The target is an HTH cro/C1-type domain-containing protein.

Target sequence: MRKKEDKYDFRAFGLAIKEARLKRGLTREQVGALIEIDPRYLTNIENKGQHPSIQVLYDLVSLLHVSVDEFFLPANNLVKSTRRLQIEKYMDSFTDKELSLMETLASGINEARNIED

Starting nanobody binder, numbered sequentially like the target: EVQLVESGGGLVQAGDSLRLSCTASGRVLGIKNGAWFRQAPGKEREFVSVINLESGSTDYADSVRGRFSISADSAKNTVYLQMNSLKPEDTAVYYCAVRVVVRSPYTGGDIEQFHWGQGTQVTVSS

Modelled complex:
């Protein structure tokens, strides 16, 4: 039995959209002109937990660089440590060959962890 | 397959003008909307200007209103930013963002995609 309180709550996503829009100096009318939606629809997404269509979701996250992972991946309580952020920064400059090496290392770490079981 | 290429950036002195171009290439059937954003070192990417090609309407950030002008040439799939009376605070990497129309490989119909360019540096010395 599905209840209304079992549906995903878009209010956190909507707030992130609003904050990203404001940081970039955009009005809702300007966003609406760019991605061709009614500014009132955007107001409902930002403030009232309106579920966006898939196309509007794509347009908003692409325009505003809002993380899809933060809102839509299963919760695992990941807190990004300073060390994790520094590693991510190093990888931004890696070539595909260097990233392949990192992938191999990560796979080896995972296998070593599983051996103790 | 869609690529946006910005050009026209460079080093100029305060008071000079520059014209930026952003051309959509690849399997592009047309463009619907264009915008320019800019990012100075250590700052967030901020809105500069937008144009809707169907209605012809334009809008601008307050910091550039009256100095910058956005336009488009739909036949060339190109969006332009004319920047007049440049100031040192206009120094940034300028990015175009364009809503393009492409042929869907799955349905054979038209779909719309939002793309960003790679950026072009504009440096304004005093």
């Amino acid at each position: 039995m599905r209840k209304k309180e079992d549906k995903y709550d878009f209010r956190a996503f909507g707030l992130a959209i609003k904050e990203a829009r404001l940081k970039r100096g955009l009005t809702r009318e300007q966003v609406g002109a760019l991605i061709e939606i009614d500014p009132r629809y955007l107001t409902n997404i930002e403030n009232k937990g309106q579920h966006p269509s898939i196309q509007v979701l794509y347009d908003l996250v692409s325009l505003l660089h809002v993380s899809v992972d933060e809102f839509f991946l299963p919760a695992n309580n990941l807190v990004k440590s300073t060390r994790r952020l520094q590693i991510e920064k190093y990888m931004d400059s890696f070539t595909d060959k260097e990233l392949s090496l990192m992938e191999t290392l990560a796979s080896g770490i995972n296998e070593a962890r599983n051996i103790e079981d | 397959e869609v690529q946006l290429v910005e050009s026209g950036g460079g080093l100029v002195q305060a008071g000079d003008s520059l014209r930026l171009s952003c051309t959509a290439s690849g399997r592009v059937l047309g463009i619907k909307n264009g915008a320019w954003f800019r990012q100075a070192p250590g700052k967030e990417r901020e809105f500069v200007s937008v144009i809707n090609l169907e209605s012809g309407s334009t809008d601008y950030a307050d910091s550039v209103r009256g100095r910058f002008s956005i336009s488009a040439d739909s036949a060339k799939n190109t969006v332009y930013l004319q920047m007049n009376s440049l100031k040192p605070e206009d120094t940034a990497v300028y990015y175009c963002a364009v809503r393009v129309v492409v042929r869907s490989p799955y349905t054979g119909g038209d779909i719309e995609q939002f793309h960003w360019g790679q950026g072009t540096q504009v440096t304004v010395s005093s």

All structures and binding outcomes here are computed from models of the complex, not measured.

## Variant 1: F114A

Binder F114, in CDR3, rests against target L34, S62 and L63, and its backbone hydrogen-bonds to target Y58. How does F114A change binding?

Prediction: It erodes binding.

The model finds no reliable placement for the binder. Alanine's methyl group probably covers too little of this largely nonpolar patch. The starting design remains the current lead.

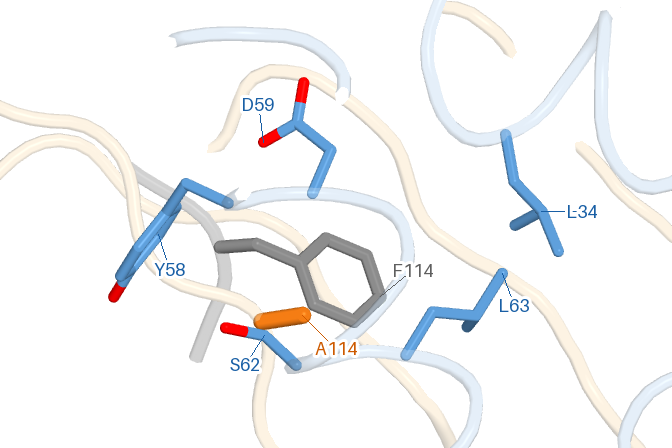
F114A beside target L34, Y58, D59, S62 and L63, with the old side chain gray, the new one orange and target residues blue. In every panel, a dashed line is a polar contact in that particular model; the text follows the consensus of the predictions, so the two can differ.

## Variant 2: F114P

F114P replaces the same ring, lying against target L34, S62 and L63, with proline. Where does this variant land relative to the current lead?

Prediction: Below it.

Again, no dependable complex emerges. Proline has less reach, restricts the backbone and lacks an amide hydrogen, so it may disturb both the packing and the backbone bond to target Y58. F114 stays.

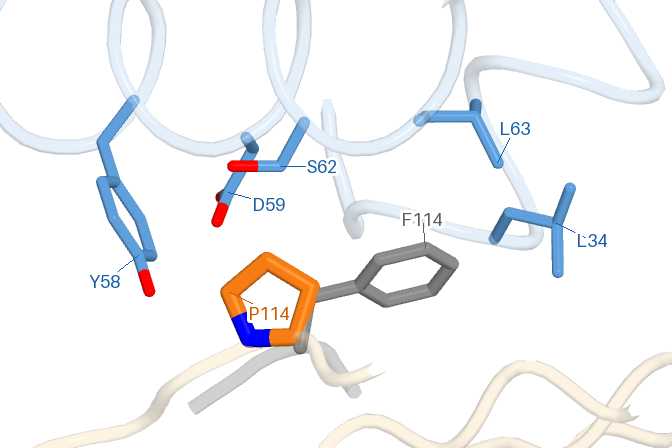
F114P with target L34, Y58, D59, S62 and L63.

## Variant 3: G34N

Binder G34, in CDR1, only grazes target L34. Is the nanobody a worse binder after G34N?

Prediction: No, it binds about the same.

Asparagine makes equally faint contact, suggesting that the added side chain finds little to engage. The substitution is not kept.

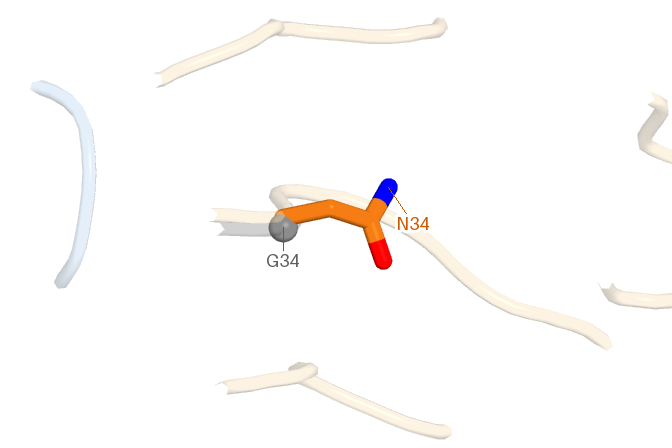
G34N, with no target residue close enough to be drawn.

## Variant 4: V50G

Binder V50, in CDR2, sits against target L34. What does removing its side chain with V50G do to binding?

Prediction: It leaves binding roughly as is.

Glycine hardly reaches L34, but binder Q113 now meets target Y58, binder F114 meets target I35, and binder E112 is no longer near the like charge of target E36. These shifts may offset the lost packing. V50 stays.

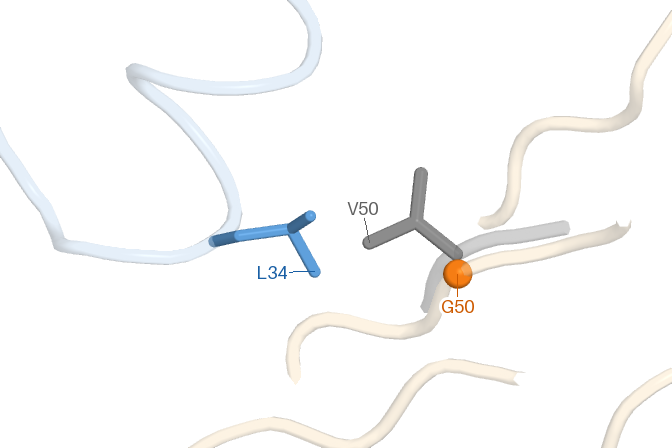
V50G next to target L34.

## Variant 5: K32Y

Binder K32, in CDR1, forms a salt bridge with target E36. How does K32Y compare with the current lead?

Prediction: On par.

Tyrosine loses the bridge and only brushes E36. The charge pair seems dispensable, perhaps because water competes for both partners. The current lead is unchanged.

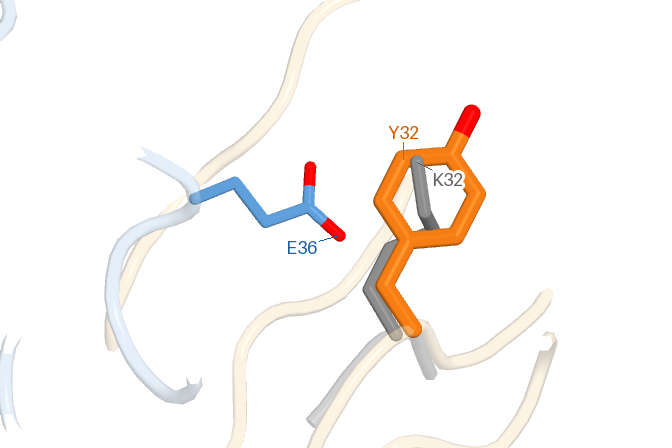
K32Y next to target E36.

## Variant 6: D59V

Binder D59, in CDR2, lies against target Q30 and hydrogen-bonds to it. Does D59V make the nanobody a worse binder?

Prediction: Yes, it binds worse.

The model cannot settle on a bound arrangement. Valine's side chain cannot accept a hydrogen bond from the glutamine amide, which may account for the loss. The aspartate stays.

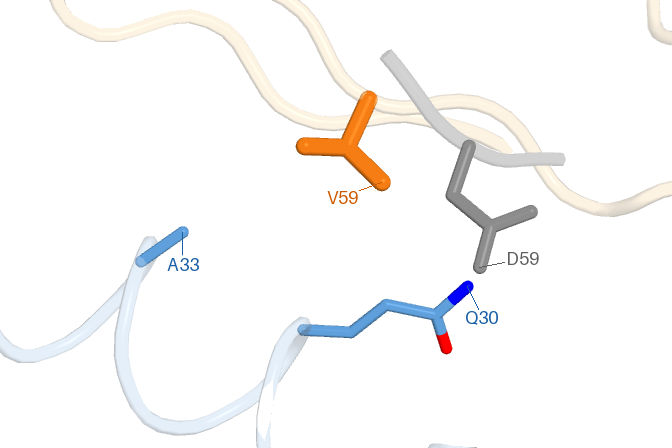
Binder D59V with target Q30 and A33.

## Variant 7: N33S

Binder N33, in CDR1, hydrogen-bonds to the backbone of target A33 and touches target L34 and E36. What effect does N33S have on binding?

Prediction: It boosts binding greatly.

Serine still touches target L34 and now hydrogen-bonds to that residue's backbone, while binder N52 gains a hydrogen bond to target E36. The shorter polar side chain probably fits more comfortably against this end of the target helix. This variant becomes the current lead.

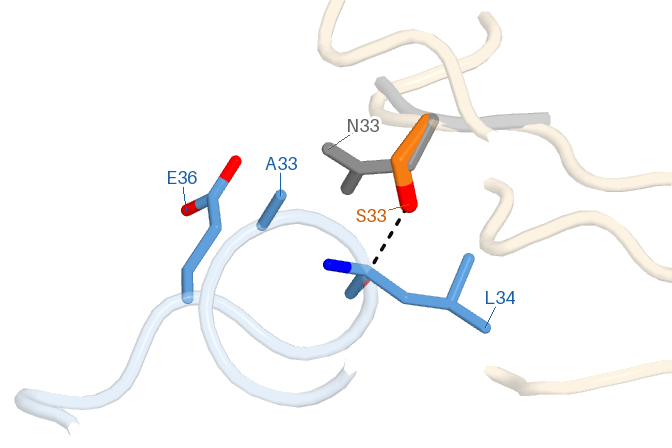
N33S with target A33, L34 and E36.

## Variant 8: Q113W

Binder Q113, in CDR3, makes only glancing contact with target Y58. Where does Q113W fall relative to the current lead?

Prediction: Below it.

Tryptophan does settle against Y58, but the hydrogen bond between binder N52 and target E36 disappears. The bulky ring may shift the binder enough to cost more than the added contact returns. It is not kept.

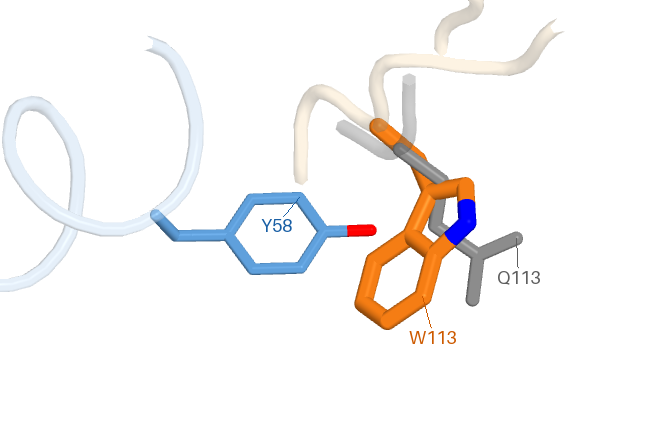
Q113W next to target Y58.

## Variant 9: R99Q

Binder R99, in CDR3, leans on target I35 and forms a salt bridge with target D59. Is binding worse after R99Q?

Prediction: Yes, it is worse.

Glutamine only skims target L34, I35, E36 and D59. Shorter and neutral, it gives up the packing and the salt bridge, which suggests that this acidic neighborhood suits a long, positive side chain. R99 stays.

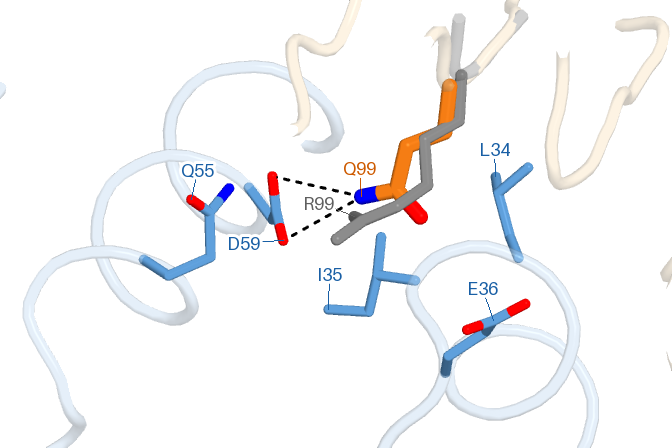
R99Q with target L34, I35, E36, Q55 and D59.

## Variant 10: F114V

In the current lead, binder F114 still lies against target L34, S62 and L63, with its backbone bonded to target Y58. How does F114V affect binding?

Prediction: It leaves binding about as is.

Valine makes only light contact with target I35, Y58, D59, S62 and L63, so the contacts do not explain the tolerance. Its branched side chain may cover just enough, or S33, absent when alanine and proline were tried, may make the interface more forgiving. F114 is retained.

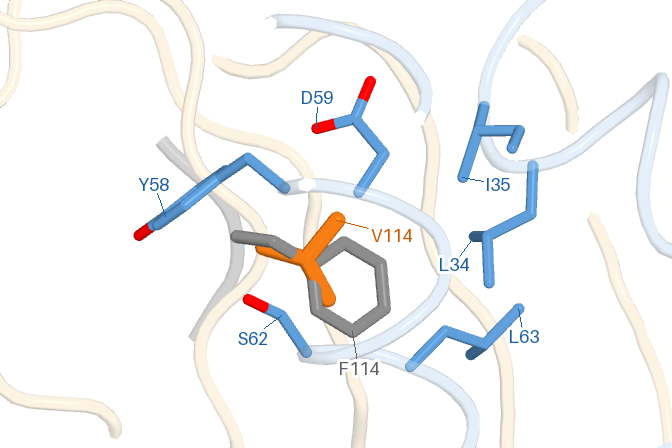
F114V with target L34, I35, Y58, D59, S62 and L63.

## Variant 11: Q113R

Q113R puts a positive charge where the binder's glutamine grazes target Y58. Where does this variant stand against the current lead?

Prediction: Level with it.

Arginine makes no lasting contact with the target. It probably turns toward solvent, with little gained or lost, and is not carried forward.

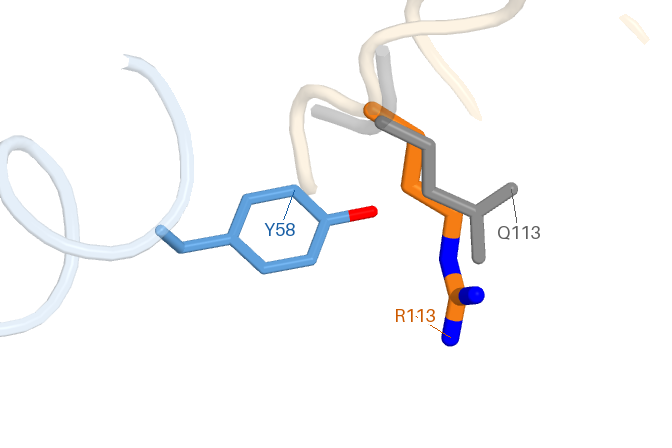
Q113R next to target Y58.

## Variant 12: S57T and R99K

Binder S57, in CDR2, has no persistent target contact, while binder R99 touches target I35 and pairs with target D59. Is the nanobody a worse binder with S57T and R99K together?

Prediction: No, it binds better.

T57 also stays clear of the target. K99 forms salt bridges with both target E36 and D59 and hydrogen-bonds to the backbone of target I35. Binder F114 gains contact with target Y58, while binder N52 loses its bond to E36.

Lysine's compact charged tip plausibly fits well between the acidic side chains, but neither substitution is tested alone, so the gain belongs to the pair. Both join the current lead.

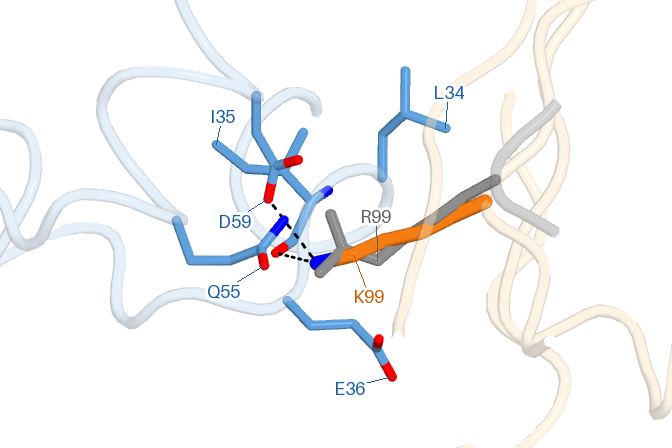
R99K with target L34, I35, E36, Q55 and D59.

## Variant 13: S33N and D59S

Binder S33 touches target L34 and hydrogen-bonds to its backbone, and binder D59 touches and hydrogen-bonds to target Q30. How do S33N and D59S together change binding?

Prediction: They erode it sharply.

Both new residues keep those contacts, and binder F114 loses its packing against target Y58. That hardly explains so large a drop. Undoing the earlier N33S gain is a likely contributor, but the share due to D59S is unknown. Neither is kept.

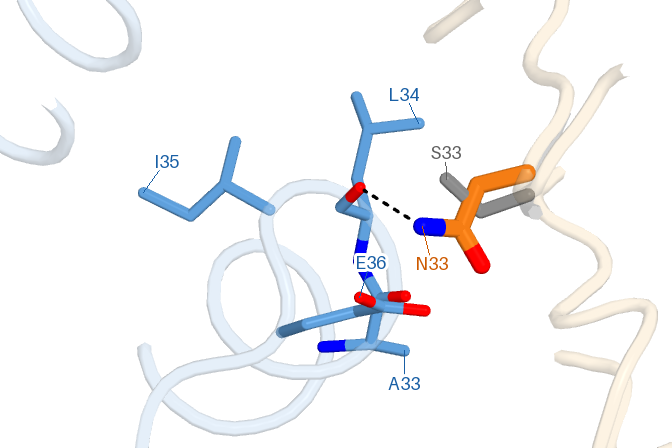
S33N with target A33, L34, I35 and E36.

## Variant 14: Q113T

Binder Q113 still just brushes target Y58. Where does Q113T land relative to the current lead?

Prediction: Above it.

Threonine touches Y58 just as lightly, but the backbone of neighboring binder E112 gains a hydrogen bond to target Q55. The benefit may be indirect, with a small, branched side chain steadying CDR3 in a useful shape. This variant becomes the current lead.

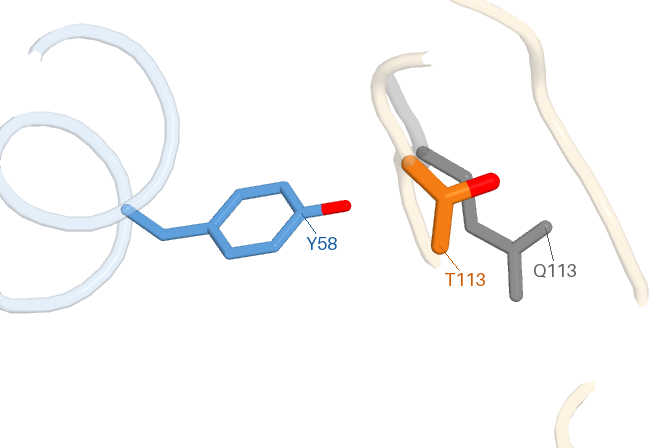
Q113T next to target Y58.

## Variant 15: D59P and T113V

Binder D59 lies against target Q30 and hydrogen-bonds to it, while binder T113 grazes target Y58. Is binding worse after D59P and T113V?

Prediction: Yes, it is far worse.

The model yields no trustworthy complex. Proline removes the polar partner for Q30 and may distort the binder's strand, while valine removes threonine's hydroxyl. The earlier D59V result casts suspicion on position 59, though the effects cannot be separated here. Neither is kept.

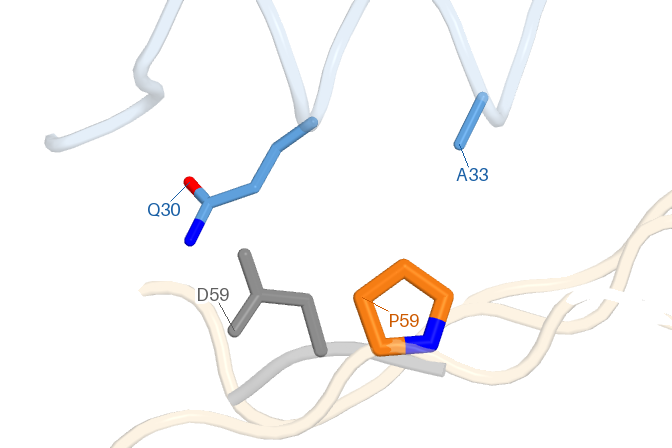
Binder D59P with target Q30 and A33.

## The final design

The best design overall carries N33S, S57T, R99K and Q113T. It is predicted to bind far better than the starting nanobody, and its interface is modelled with confidence.

Final sequence: EVQLVESGGGLVQAGDSLRLSCTASGRVLGIKSGAWFRQAPGKEREFVSVINLESGTTDYADSVRGRFSISADSAKNTVYLQMNSLKPEDTAVYYCAVKVVVRSPYTGGDIETFHWGQGTQVTVSS

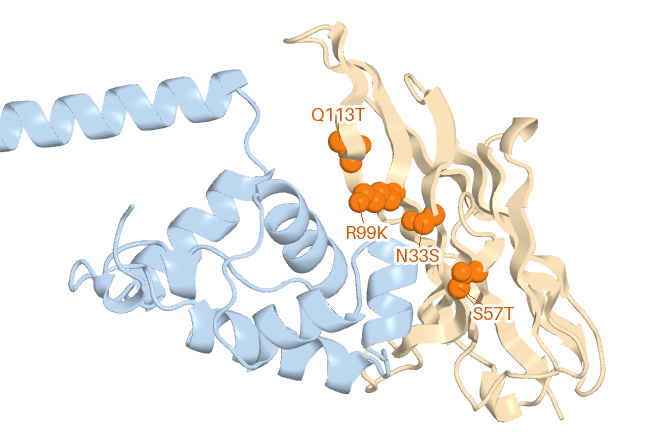
The whole final complex, with the target pale blue, the binder pale orange and side chains that differ from the start shown as orange spheres.

## What this target wants from a binder

The predictions favor nonpolar cover over target L26, L34, Y58 and L63, supplied by binder A35, F37, F47, V50, F114 and W116. Phenylalanine at 114 makes broad contact, although valine is tolerated in a design carrying S33. The framework residues F37, F47 and W116 are never varied, but the models show them contributing, with F47 and W116 also hydrogen-bonding to the backbone of target R24 and S62, respectively.

Around this patch, the predictions favor well-fitted polar groups. Serine at binder 33, bonded to the backbone of target L34, gives the largest modelled gain. Binder 99 calls for a positive charge, with lysine, introduced alongside T57, reaching both target E36 and D59. Binder 59 is best left as aspartate facing target Q30, and binder 113 does best with a small threonine. Binder positions 32, 34 and 50 tolerate the substitutions tried, without predicted benefit.

The predictions argue against alanine or proline at binder 114, a nonpolar residue at 59, neutral glutamine at 99, a return to asparagine at 33, and bulky tryptophan at 113, even though it adds contact with the target.